The target is a BLUF domain-containing protein from Gammaproteobacteria.

Target sequence: MPLRAVAYASEATSGLSMDHVDDLARAAARFNFEAGVTGVLLYDGLRFLQYIEGPEDSINVVYSRILSARSHCEVIELGRGRVSGRFFPYWSMRLLWVDDSEIRSVARSNWDGLSRGGALRQLSLVVAPHLG

Starting antibody Fv, numbered sequentially along each chain: VH: QVQLQQSDAELVKPGASVKISCKASGYTSNFFIIHWVKQKPEQGLEWIGYINIYTGVTKYNEKFKGKATLTADKSSSTAYMQLNSLTSEDSAVYFCKMSNGGYWGQGTTLTVSS VL: DIVMTQSQKFMSTSLGNRVSVTCKASQNVYDDLAWFQQKPGQSPKTLIYSATSRYSGVPDRFTGSGSGTDFTLTINNVQSEDLAEYFCQQDADYPFTFGGGTKLEIK

A model of the two together, with the target as the first chain:
Amino acid sequence: MPLRAVAYASEATSGLSMDHVDDLARAAARFNFEAGVTGVLLYDGLRFLQYIEGPEDSINVVYSRILSARSHCEVIELGRGRVSGRFFPYWSMRLLWVDDSEIRSVARSNWDGLSRGGALRQLSLVVAPHLG
Amino acid sequence: QVQLQQSDAELVKPGASVKISCKASGYTSNFFIIHWVKQKPEQGLEWIGYINIYTGVTKYNEKFKGKATLTADKSSSTAYMQLNSLTSEDSAVYFCKMSNGGYWGQGTTLTVSS
Amino acid sequence: DIVMTQSQKFMSTSLGNRVSVTCKASQNVYDDLAWFQQKPGQSPKTLIYSATSRYSGVPDRFTGSGSGTDFTLTINNVQSEDLAEYFCQQDADYPFTFGGGTKLEIK
Repeated sequence: MPLRAVAYASEATSGLSMDHVDDLARAAARFNFEAGVTGVLLYDGLRFLQYIEGPEDSINVVYSRILSARSHCEVIELGRGRVSGRFFPYWSMRLLWVDDSEIRSVARSNWDGLSRGGALRQLSLVVAPHLG
Repeated sequence: QVQLQQSDAELVKPGASVKISCKASGYTSNFFIIHWVKQKPEQGLEWIGYINIYTGVTKYNEKFKGKATLTADKSSSTAYMQLNSLTSEDSAVYFCKMSNGGYWGQGTTLTVSS
Repeated sequence: DIVMTQSQKFMSTSLGNRVSVTCKASQNVYDDLAWFQQKPGQSPKTLIYSATSRYSGVPDRFTGSGSGTDFTLTINNVQSEDLAEYFCQQDADYPFTFGGGTKLEIK
């Protein structure tokens, strides 16, 4: 089955509580599970960075939902395209609480060509220490 | 306004251990990462590491692995740094600071003297 | 480790003047550069983050500029309360590192 992926960064809406972000991630995880979408969501208290992967129709639906969400603004698409396999097959959406330097390092990585660029490797390096 | 309140100054003997606290108070909805910084007179500032007080995840400067241990108590919004096997080289002012360019604590002076 | 160099340890100026404090990184740190002010006997205070962005409550006479390896903190219309030491810090790569500091004296 051909897989597609998209990554973006955004600014979180001011006033989001940590419990509210947990609730948003759980809701996203339930929706993404039904859609066959896997991925990770980084949050540093001010910004989000998200990577999702799955079937093309599912990615289109999930990303449209993301773009209309009230939990953030100033969405910047980092990259989009075909991937040869799932990079994060284990989670329908894994929320990670990260330092602002970690979001910046991933966001400025090379997202061109997704699976060929360095961005997914950098994302994996940021994700690994947060797995408990 | 957000404030980071650190524990009082410590005078200790070589070989001892000390635990410094950093408690967040005031209004903030995005407080979960605390960095620790060492300042020696005339030697400037060194980054020790950070702790996520919500999850317990840590990152250390390799120079301080084994010297410093970062822990946190999520329910009290308090981060802790334990310094082990103290020597005179550990005498310094230690600061906590928030991530995202945020606030600094008032500092905790540690004096290691025989 | 990325070395942050503030080549001038001391600077002296008069009220109302403009001064520039420089900071050089040993390798590219993009715009991941912060400036801190530390007055005698006090903890540091954040002035600038992301090379050019002023932290909330910082007067607009403080400006940050530069990217990559060369950065400048400019203080326009120097005031008596600007007597302090100024440090840069990179947070592009671990371990995060600080410059050695520049002490600003006011005649």

All structures and binding effects described here are computed, not measured.

## Mutant 1: light Tyr30→Gly

Light Tyr30→Gly is worth a look, because it greatly impairs predicted binding to the target. In the starting design, which serves as the first reference, this CDR-L1 tyrosine lies against Arg108 on a target helix. An aromatic ring offers a broad surface to arginine's long side chain and flat, charged tip.

Glycine removes that surface and makes the loop more flexible. The mutant has no reliable modelled pose, so these effects cannot be separated. Tyr30 stays.

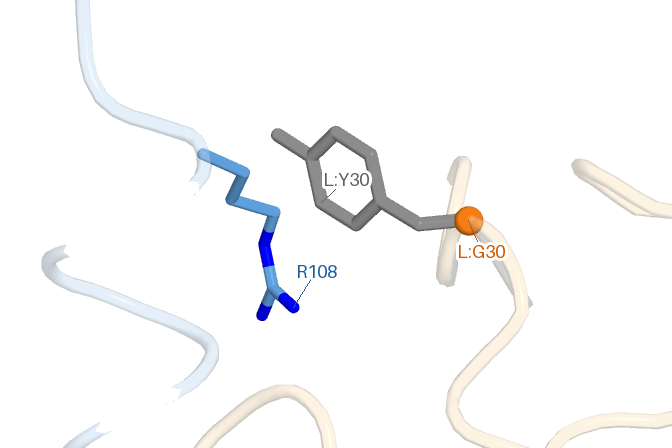
Light Tyr30→Gly is overlaid on the earlier design's pose near target Arg108, with the old side chain in gray, the new residue in orange and the target in blue. Dashes in these pictures mark polar contacts in a single prediction; the discussion ignores those that don't recur across predictions.

## Mutant 2: heavy Tyr50→Asn

The interaction made by the heavy Tyr50→Asn mutant is predicted to keep roughly the strength of the reference. Tyr50, in CDR-H2, rests on target Asp99 and hydrogen-bonds to target Glu102. The shorter asparagine only grazes Asp99. Heavy Ile33 also loses its packing on target Val98, while heavy His35 and Ser99 lose their hydrogen bonds to target Asp99 and Asp100, respectively.

A new salt bridge between heavy Lys59 and target Glu102 may offset these losses. With no net gain, the reference is unchanged.

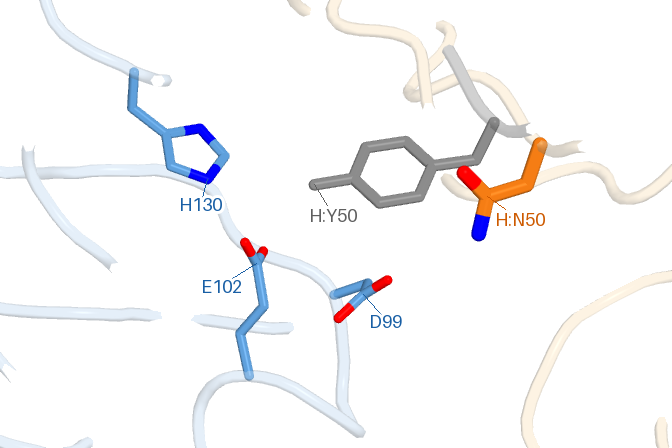
Heavy Tyr50→Asn is shown with target Asp99, Glu102 and His130.

## Mutant 3: light Tyr30→Glu

For the light Tyr30→Glu mutant, predicted affinity falls sharply relative to the reference. Glutamate still packs against target Arg108, as the tyrosine does, and the neighbouring light Asp31 gains a salt bridge to that arginine.

These contacts do not account for the drop. Perhaps a flexible acid is a poor substitute for a ring, especially in a loop that already carries Asp31 and Asp32. The replacement is not kept.

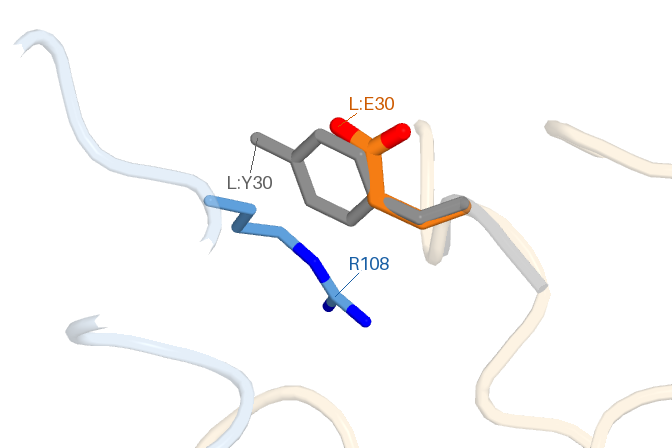
Light Tyr30→Glu is shown with target Arg108.

## Mutant 4: light Tyr30→Asn

Light Tyr30→Asn merits attention, because it severely weakens predicted binding. Asparagine is polar and uncharged, but it is much smaller than the tyrosine that covers target Arg108, and the mutant cannot be placed on the target with confidence.

Glycine, glutamate and asparagine differ widely, yet all do badly here. The simplest inference is that this position needs the tyrosine's large aromatic surface, which the reference retains.

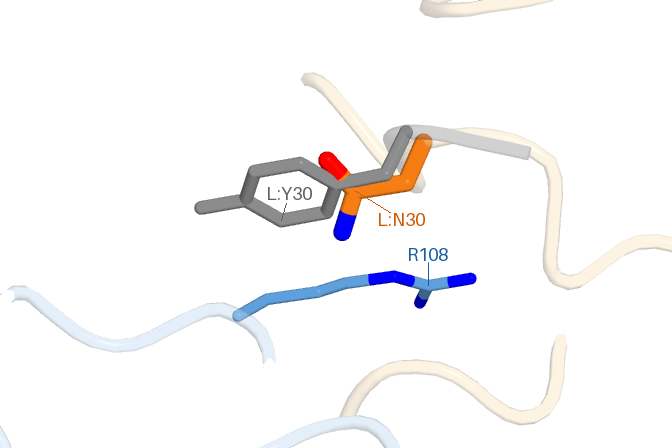
Light Tyr30→Asn is shown with target Arg108.

## Mutant 5: heavy Asn100→His

The modelled interaction of the heavy Asn100→His mutant gains strength over the reference. In CDR-H3, Asn100 hydrogen-bonds to the backbone of target Asp44 and packs against target Leu46 and Asp100. Histidine preserves all of this and adds packing on Asp44. Elsewhere, light Tyr94 gains a hydrogen bond to target Ser101, and heavy Ser99 loses one to target Asp100.

The imidazole ring probably helps by offering more surface to the target loop while still donating a hydrogen bond. This mutant becomes the reference.

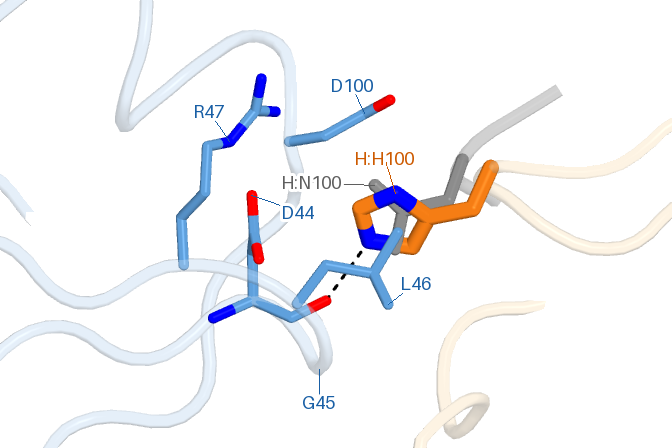
Heavy Asn100→His is shown with target Asp44, Gly45, Leu46, Arg47 and Asp100.

## Mutant 6: light Asp31→Trp

With light Asp31→Trp, computed affinity drops far below that of the reference. Asp31 makes no consistent contact with the target, but it sits in CDR-L1 between Tyr30 and Asp32, which both engage target Arg108.

The tryptophan mutant yields no dependable pose, so the cause is uncertain. Its bulk may disturb the loop, or the lost negative charge may matter near the arginine. A residue without direct contacts is not necessarily free to change, and Asp31 stays.

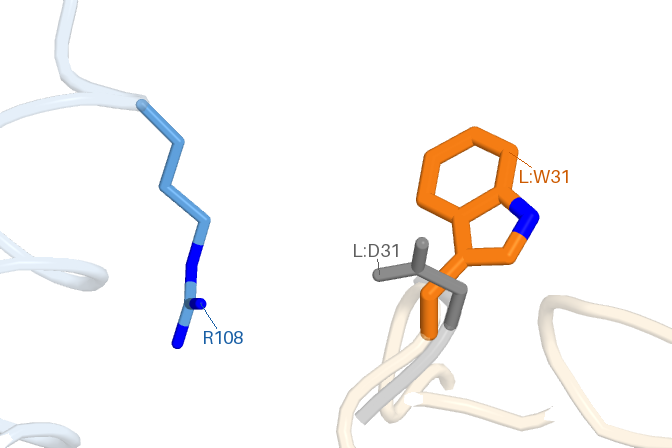
Light Asp31→Trp is shown with target Arg108.

## Mutant 7: heavy Tyr50→Arg

Heavy Tyr50→Arg is instructive, because it strongly impairs predicted binding. In the reference, the tyrosine packs on target Asp99 and Glu102 and hydrogen-bonds to the latter. Arginine trades these contacts for a salt bridge to Glu102, and heavy Ser99 regains its bond to target Asp100.

However, heavy Ile33 leaves target Val98, and hydrogen bonds disappear between heavy His35 and target Asp99 and between light Tyr94 and target Ser101. Asparagine at position 50 also disrupts the Ile33 and His35 contacts, which suggests that the ring supports its neighbours. The reference keeps Tyr50.

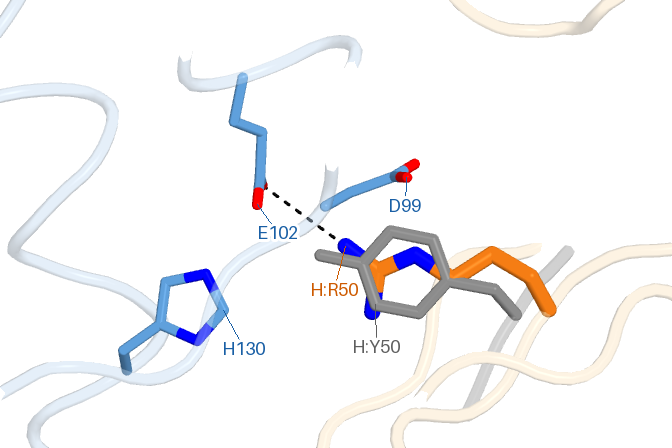
Heavy Tyr50→Arg is shown with target Asp99, Glu102 and His130.

## Mutant 8: light Phe96→His

The light Phe96→His mutant is predicted to interact more strongly than the reference. Phe96, in CDR-L3, packs against Ser101 on a target helix, but cannot form a conventional hydrogen bond with its hydroxyl. Histidine keeps a flat ring in place and does hydrogen-bond to the serine, which likely makes it a better partner for this polar spot.

The surroundings adjust too. The backbone of light Asp91 gains a hydrogen bond to Ser101, and heavy Ser99 recovers its bond to target Asp100. Light Tyr94 now packs on Ser101, giving up its hydrogen bonds to that serine and to target Glu102. The new reference carries both heavy His100 and light His96.

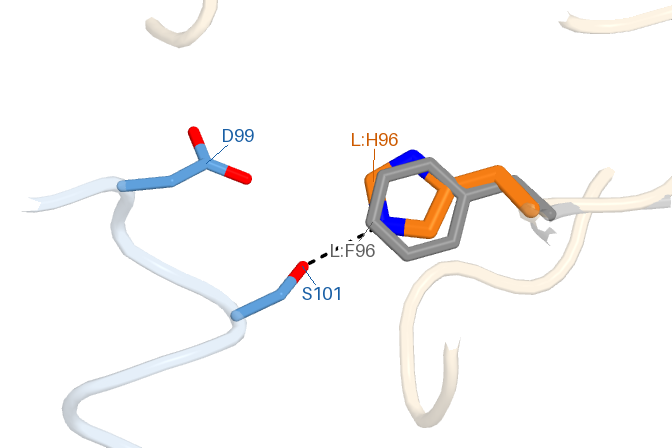
Light Phe96→His is shown with target Asp99 and Ser101.

## Mutant 9: heavy Ser29→Leu

For heavy Ser29→Leu, predicted affinity stays about level with the reference. This CDR-H1 serine only brushes target Leu16, Ser17 and Met18. Leucine instead makes a glancing contact with target Leu46.

One marginal contact apparently substitutes for another, and the added hydrophobic bulk finds no snug site. The replacement is not carried forward.

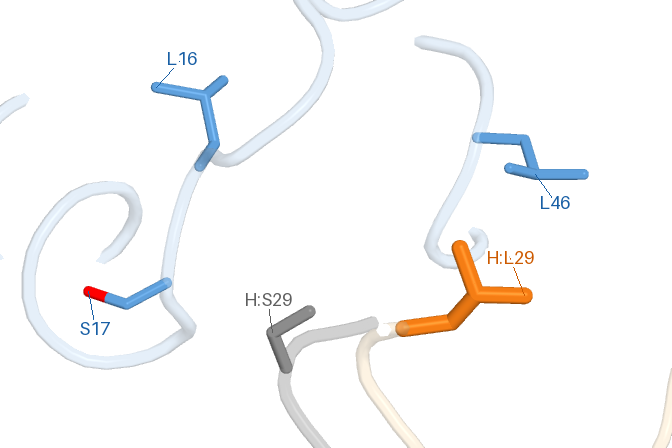
Heavy Ser29→Leu is shown with target Leu16, Ser17 and Leu46.

## Mutant 10: heavy Tyr50→Asn with both histidines

Heavy Tyr50→Asn deserves a second look, because in the current reference it greatly weakens predicted binding. As before, asparagine hardly reaches target Asp99 and gives up the tyrosine's contacts with target Glu102. Heavy Ile33, His35 and Ser99 again lose their contacts with target Val98, Asp99 and Asp100, respectively.

This time heavy Lys59 gains no salt bridge, which may explain why the losses now tell. A replacement that is neutral in one background can be costly in another. Tyr50 remains.

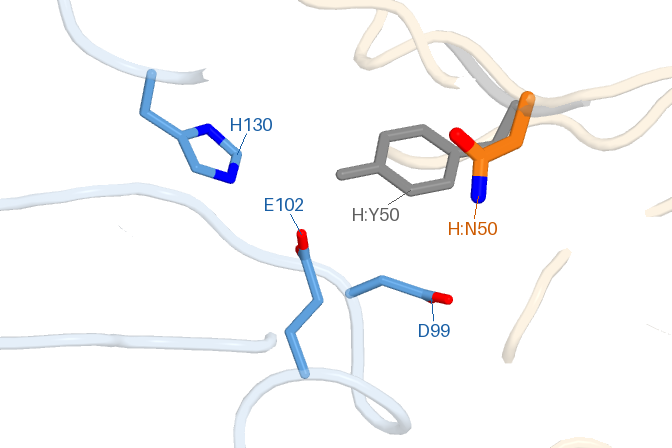
Heavy Tyr50→Asn is shown with target Asp99, Glu102 and His130.

## Mutant 11: heavy Phe32→Leu

The computed interaction of the heavy Phe32→Leu mutant loses much strength against the reference. Phe32, in CDR-H1, nestles among target Met18, Tyr43, Asp44, Gly45 and Trp97. Leucine is also hydrophobic, yet holds no stable contact with the target.

The light chain's contacts shift as well. Its Asp91 loses backbone hydrogen bonds to target Ser101 and Arg104, and its Tyr94 trades a bond to target Asp99 for bonds to Ser101 and Glu102. The site seems to need the reach and flat shape of a ring, so Phe32 is retained.

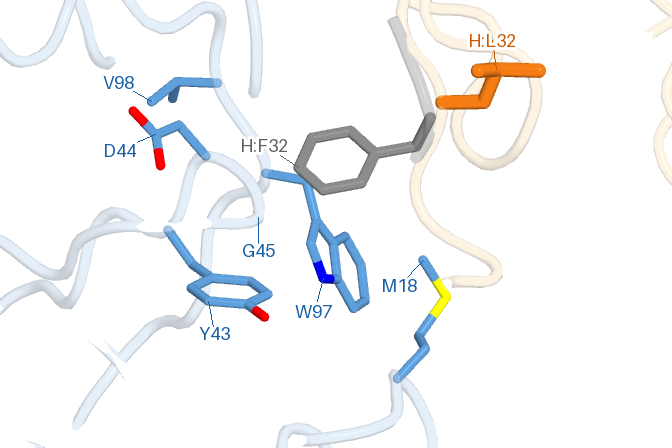
Heavy Phe32→Leu is shown with target Met18, Tyr43, Asp44, Gly45, Trp97 and Val98.

## Mutant 12: heavy Ile33→Ala

For the heavy Ile33→Ala mutant, expected affinity falls steeply relative to the reference. Ile33, also in CDR-H1, packs against the target loop at Val98 and Asp99. Alanine is too short to do more than skim Asp99.

Light Tyr94 gains a hydrogen bond to target Glu102, but loses its bond to Asp99 and its packing on target Ser101. The backbone of light Asp91 also releases Ser101. The isoleucine may help seat this whole stretch of the target, and it stays.

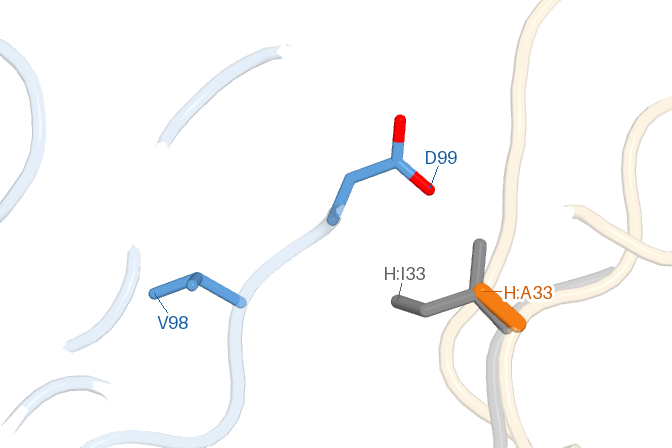
Heavy Ile33→Ala is shown with target Val98 and Asp99.

## Mutant 13: heavy Ile33→Gln

Heavy Ile33→Gln is worth examining, because it sharply reduces predicted binding. Glutamine still packs on target Asp99, but exchanges isoleucine's nonpolar contact with target Val98 for a hydrogen bond to that residue's backbone.

Heavy Ser29 gains packing on target Ser17, while heavy Tyr50 loses packing on target Glu102. At target Ser101, light Tyr94 switches from packing to hydrogen bonding, and light Asp91 loses its backbone bond. New hydrogen bonds do not appear to make up for the fit of a branched hydrophobic side chain. The reference is unchanged.

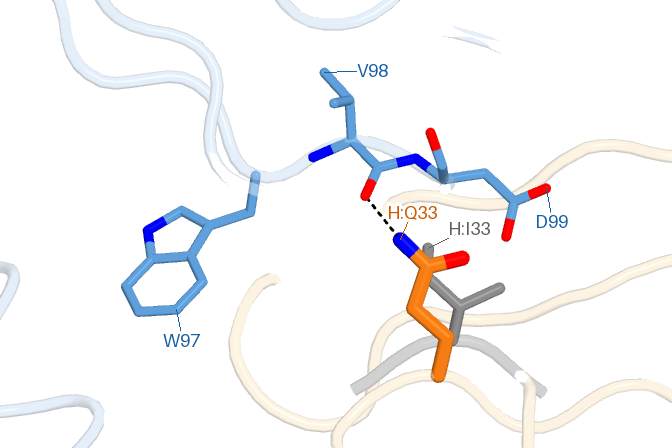
Heavy Ile33→Gln is shown with target Trp97, Val98 and Asp99.

## Mutant 14: heavy Ile33→Arg

The heavy Ile33→Arg mutant is predicted to interact far more weakly than the reference. Arginine could in principle pair with target Asp99, but no trustworthy pose emerges to replace the isoleucine's packing on target Val98 and Asp99.

Together with alanine and glutamine, this suggests that position 33 needs nonpolar bulk of a suitable size, despite the acid beside it. Ile33 is kept.

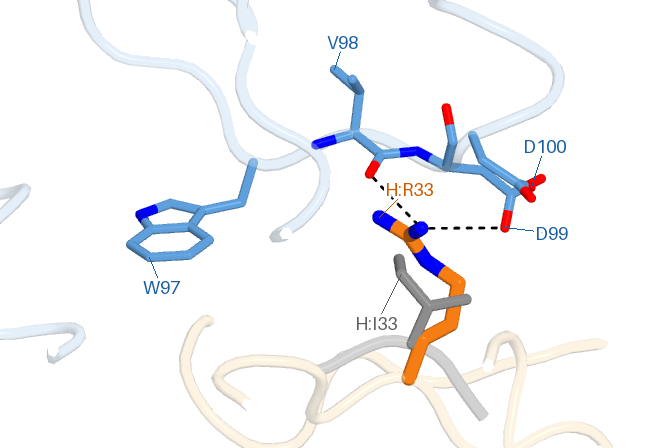
Heavy Ile33→Arg is shown with target Trp97, Val98, Asp99 and Asp100.

## Mutant 15: heavy Ser29→Asn

For the heavy Ser29→Asn mutant, predicted affinity rises relative to the reference. Where serine makes only fleeting contact with target Leu16, Ser17 and Met18, asparagine packs on Ser17, and its backbone hydrogen-bonds to the backbone of Met18.

Because that bond involves only main-chain atoms, the side chain probably helps indirectly, by settling CDR-H1 against the target. The similarly sized leucine brings no gain, so asparagine's polarity or backbone preferences may matter. This mutant becomes the reference.

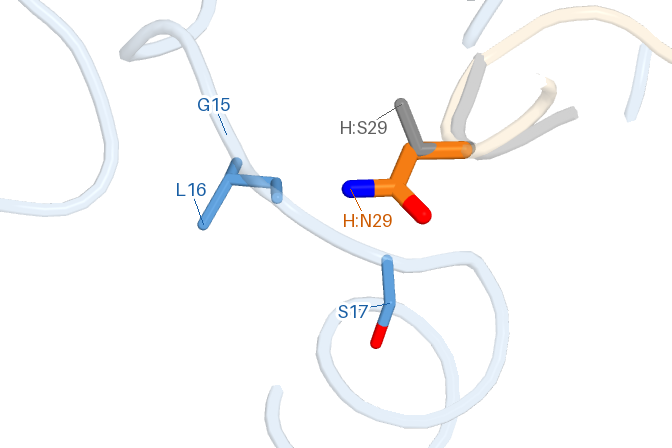
Heavy Ser29→Asn is shown with target Gly15, Leu16 and Ser17.

## What this target wants from a binder

The best design combines heavy Ser29→Asn/Asn100→His with light Phe96→His. It has a confidently modelled interface and is predicted to bind far better than the starting antibody.

Final sequence: VH: QVQLQQSDAELVKPGASVKISCKASGYTNNFFIIHWVKQKPEQGLEWIGYINIYTGVTKYNEKFKGKATLTADKSSSTAYMQLNSLTSEDSAVYFCKMSHGGYWGQGTTLTVSS VL: DIVMTQSQKFMSTSLGNRVSVTCKASQNVYDDLAWFQQKPGQSPKTLIYSATSRYSGVPDRFTGSGSGTDFTLTINNVQSEDLAEYFCQQDADYPHTFGGGTKLEIK

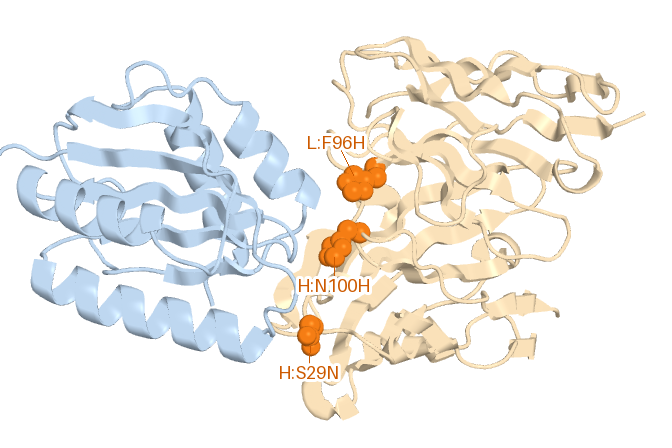
The final complex is shown with the target in pale blue, the antibody in pale orange and the side chains that differ from the start as orange spheres.

The predictions favor keeping a core of closely packed side chains. These are the aromatic heavy Phe32 among target Met18, Tyr43 and Trp97, the branched heavy Ile33 on target Val98 and Asp99, heavy Tyr50 over target Asp99 and Glu102, and light Tyr30 against target Arg108.

Around that core, they favor polar residues that fit their sites: histidine at light 96 to bond with target Ser101, asparagine at heavy 29 beside target Ser17 and Met18, and histidine at heavy 100. That last residue retains only its packing on target Leu46 in the final model, so its bond to target Asp44 is less certain.

Other modelled contacts persist but are untested by replacement. Light Asp32 forms salt bridges with target Arg104 and Arg108, and light Asp91 with Arg104. Heavy His35 bonds to target Asp99, while heavy Asn52, Tyr54 and Thr55 gather around target Trp97.

The predictions disfavor shrinking the core side chains, trading them for charged ones merely because an opposite charge lies nearby, and placing a bulky tryptophan at light 31.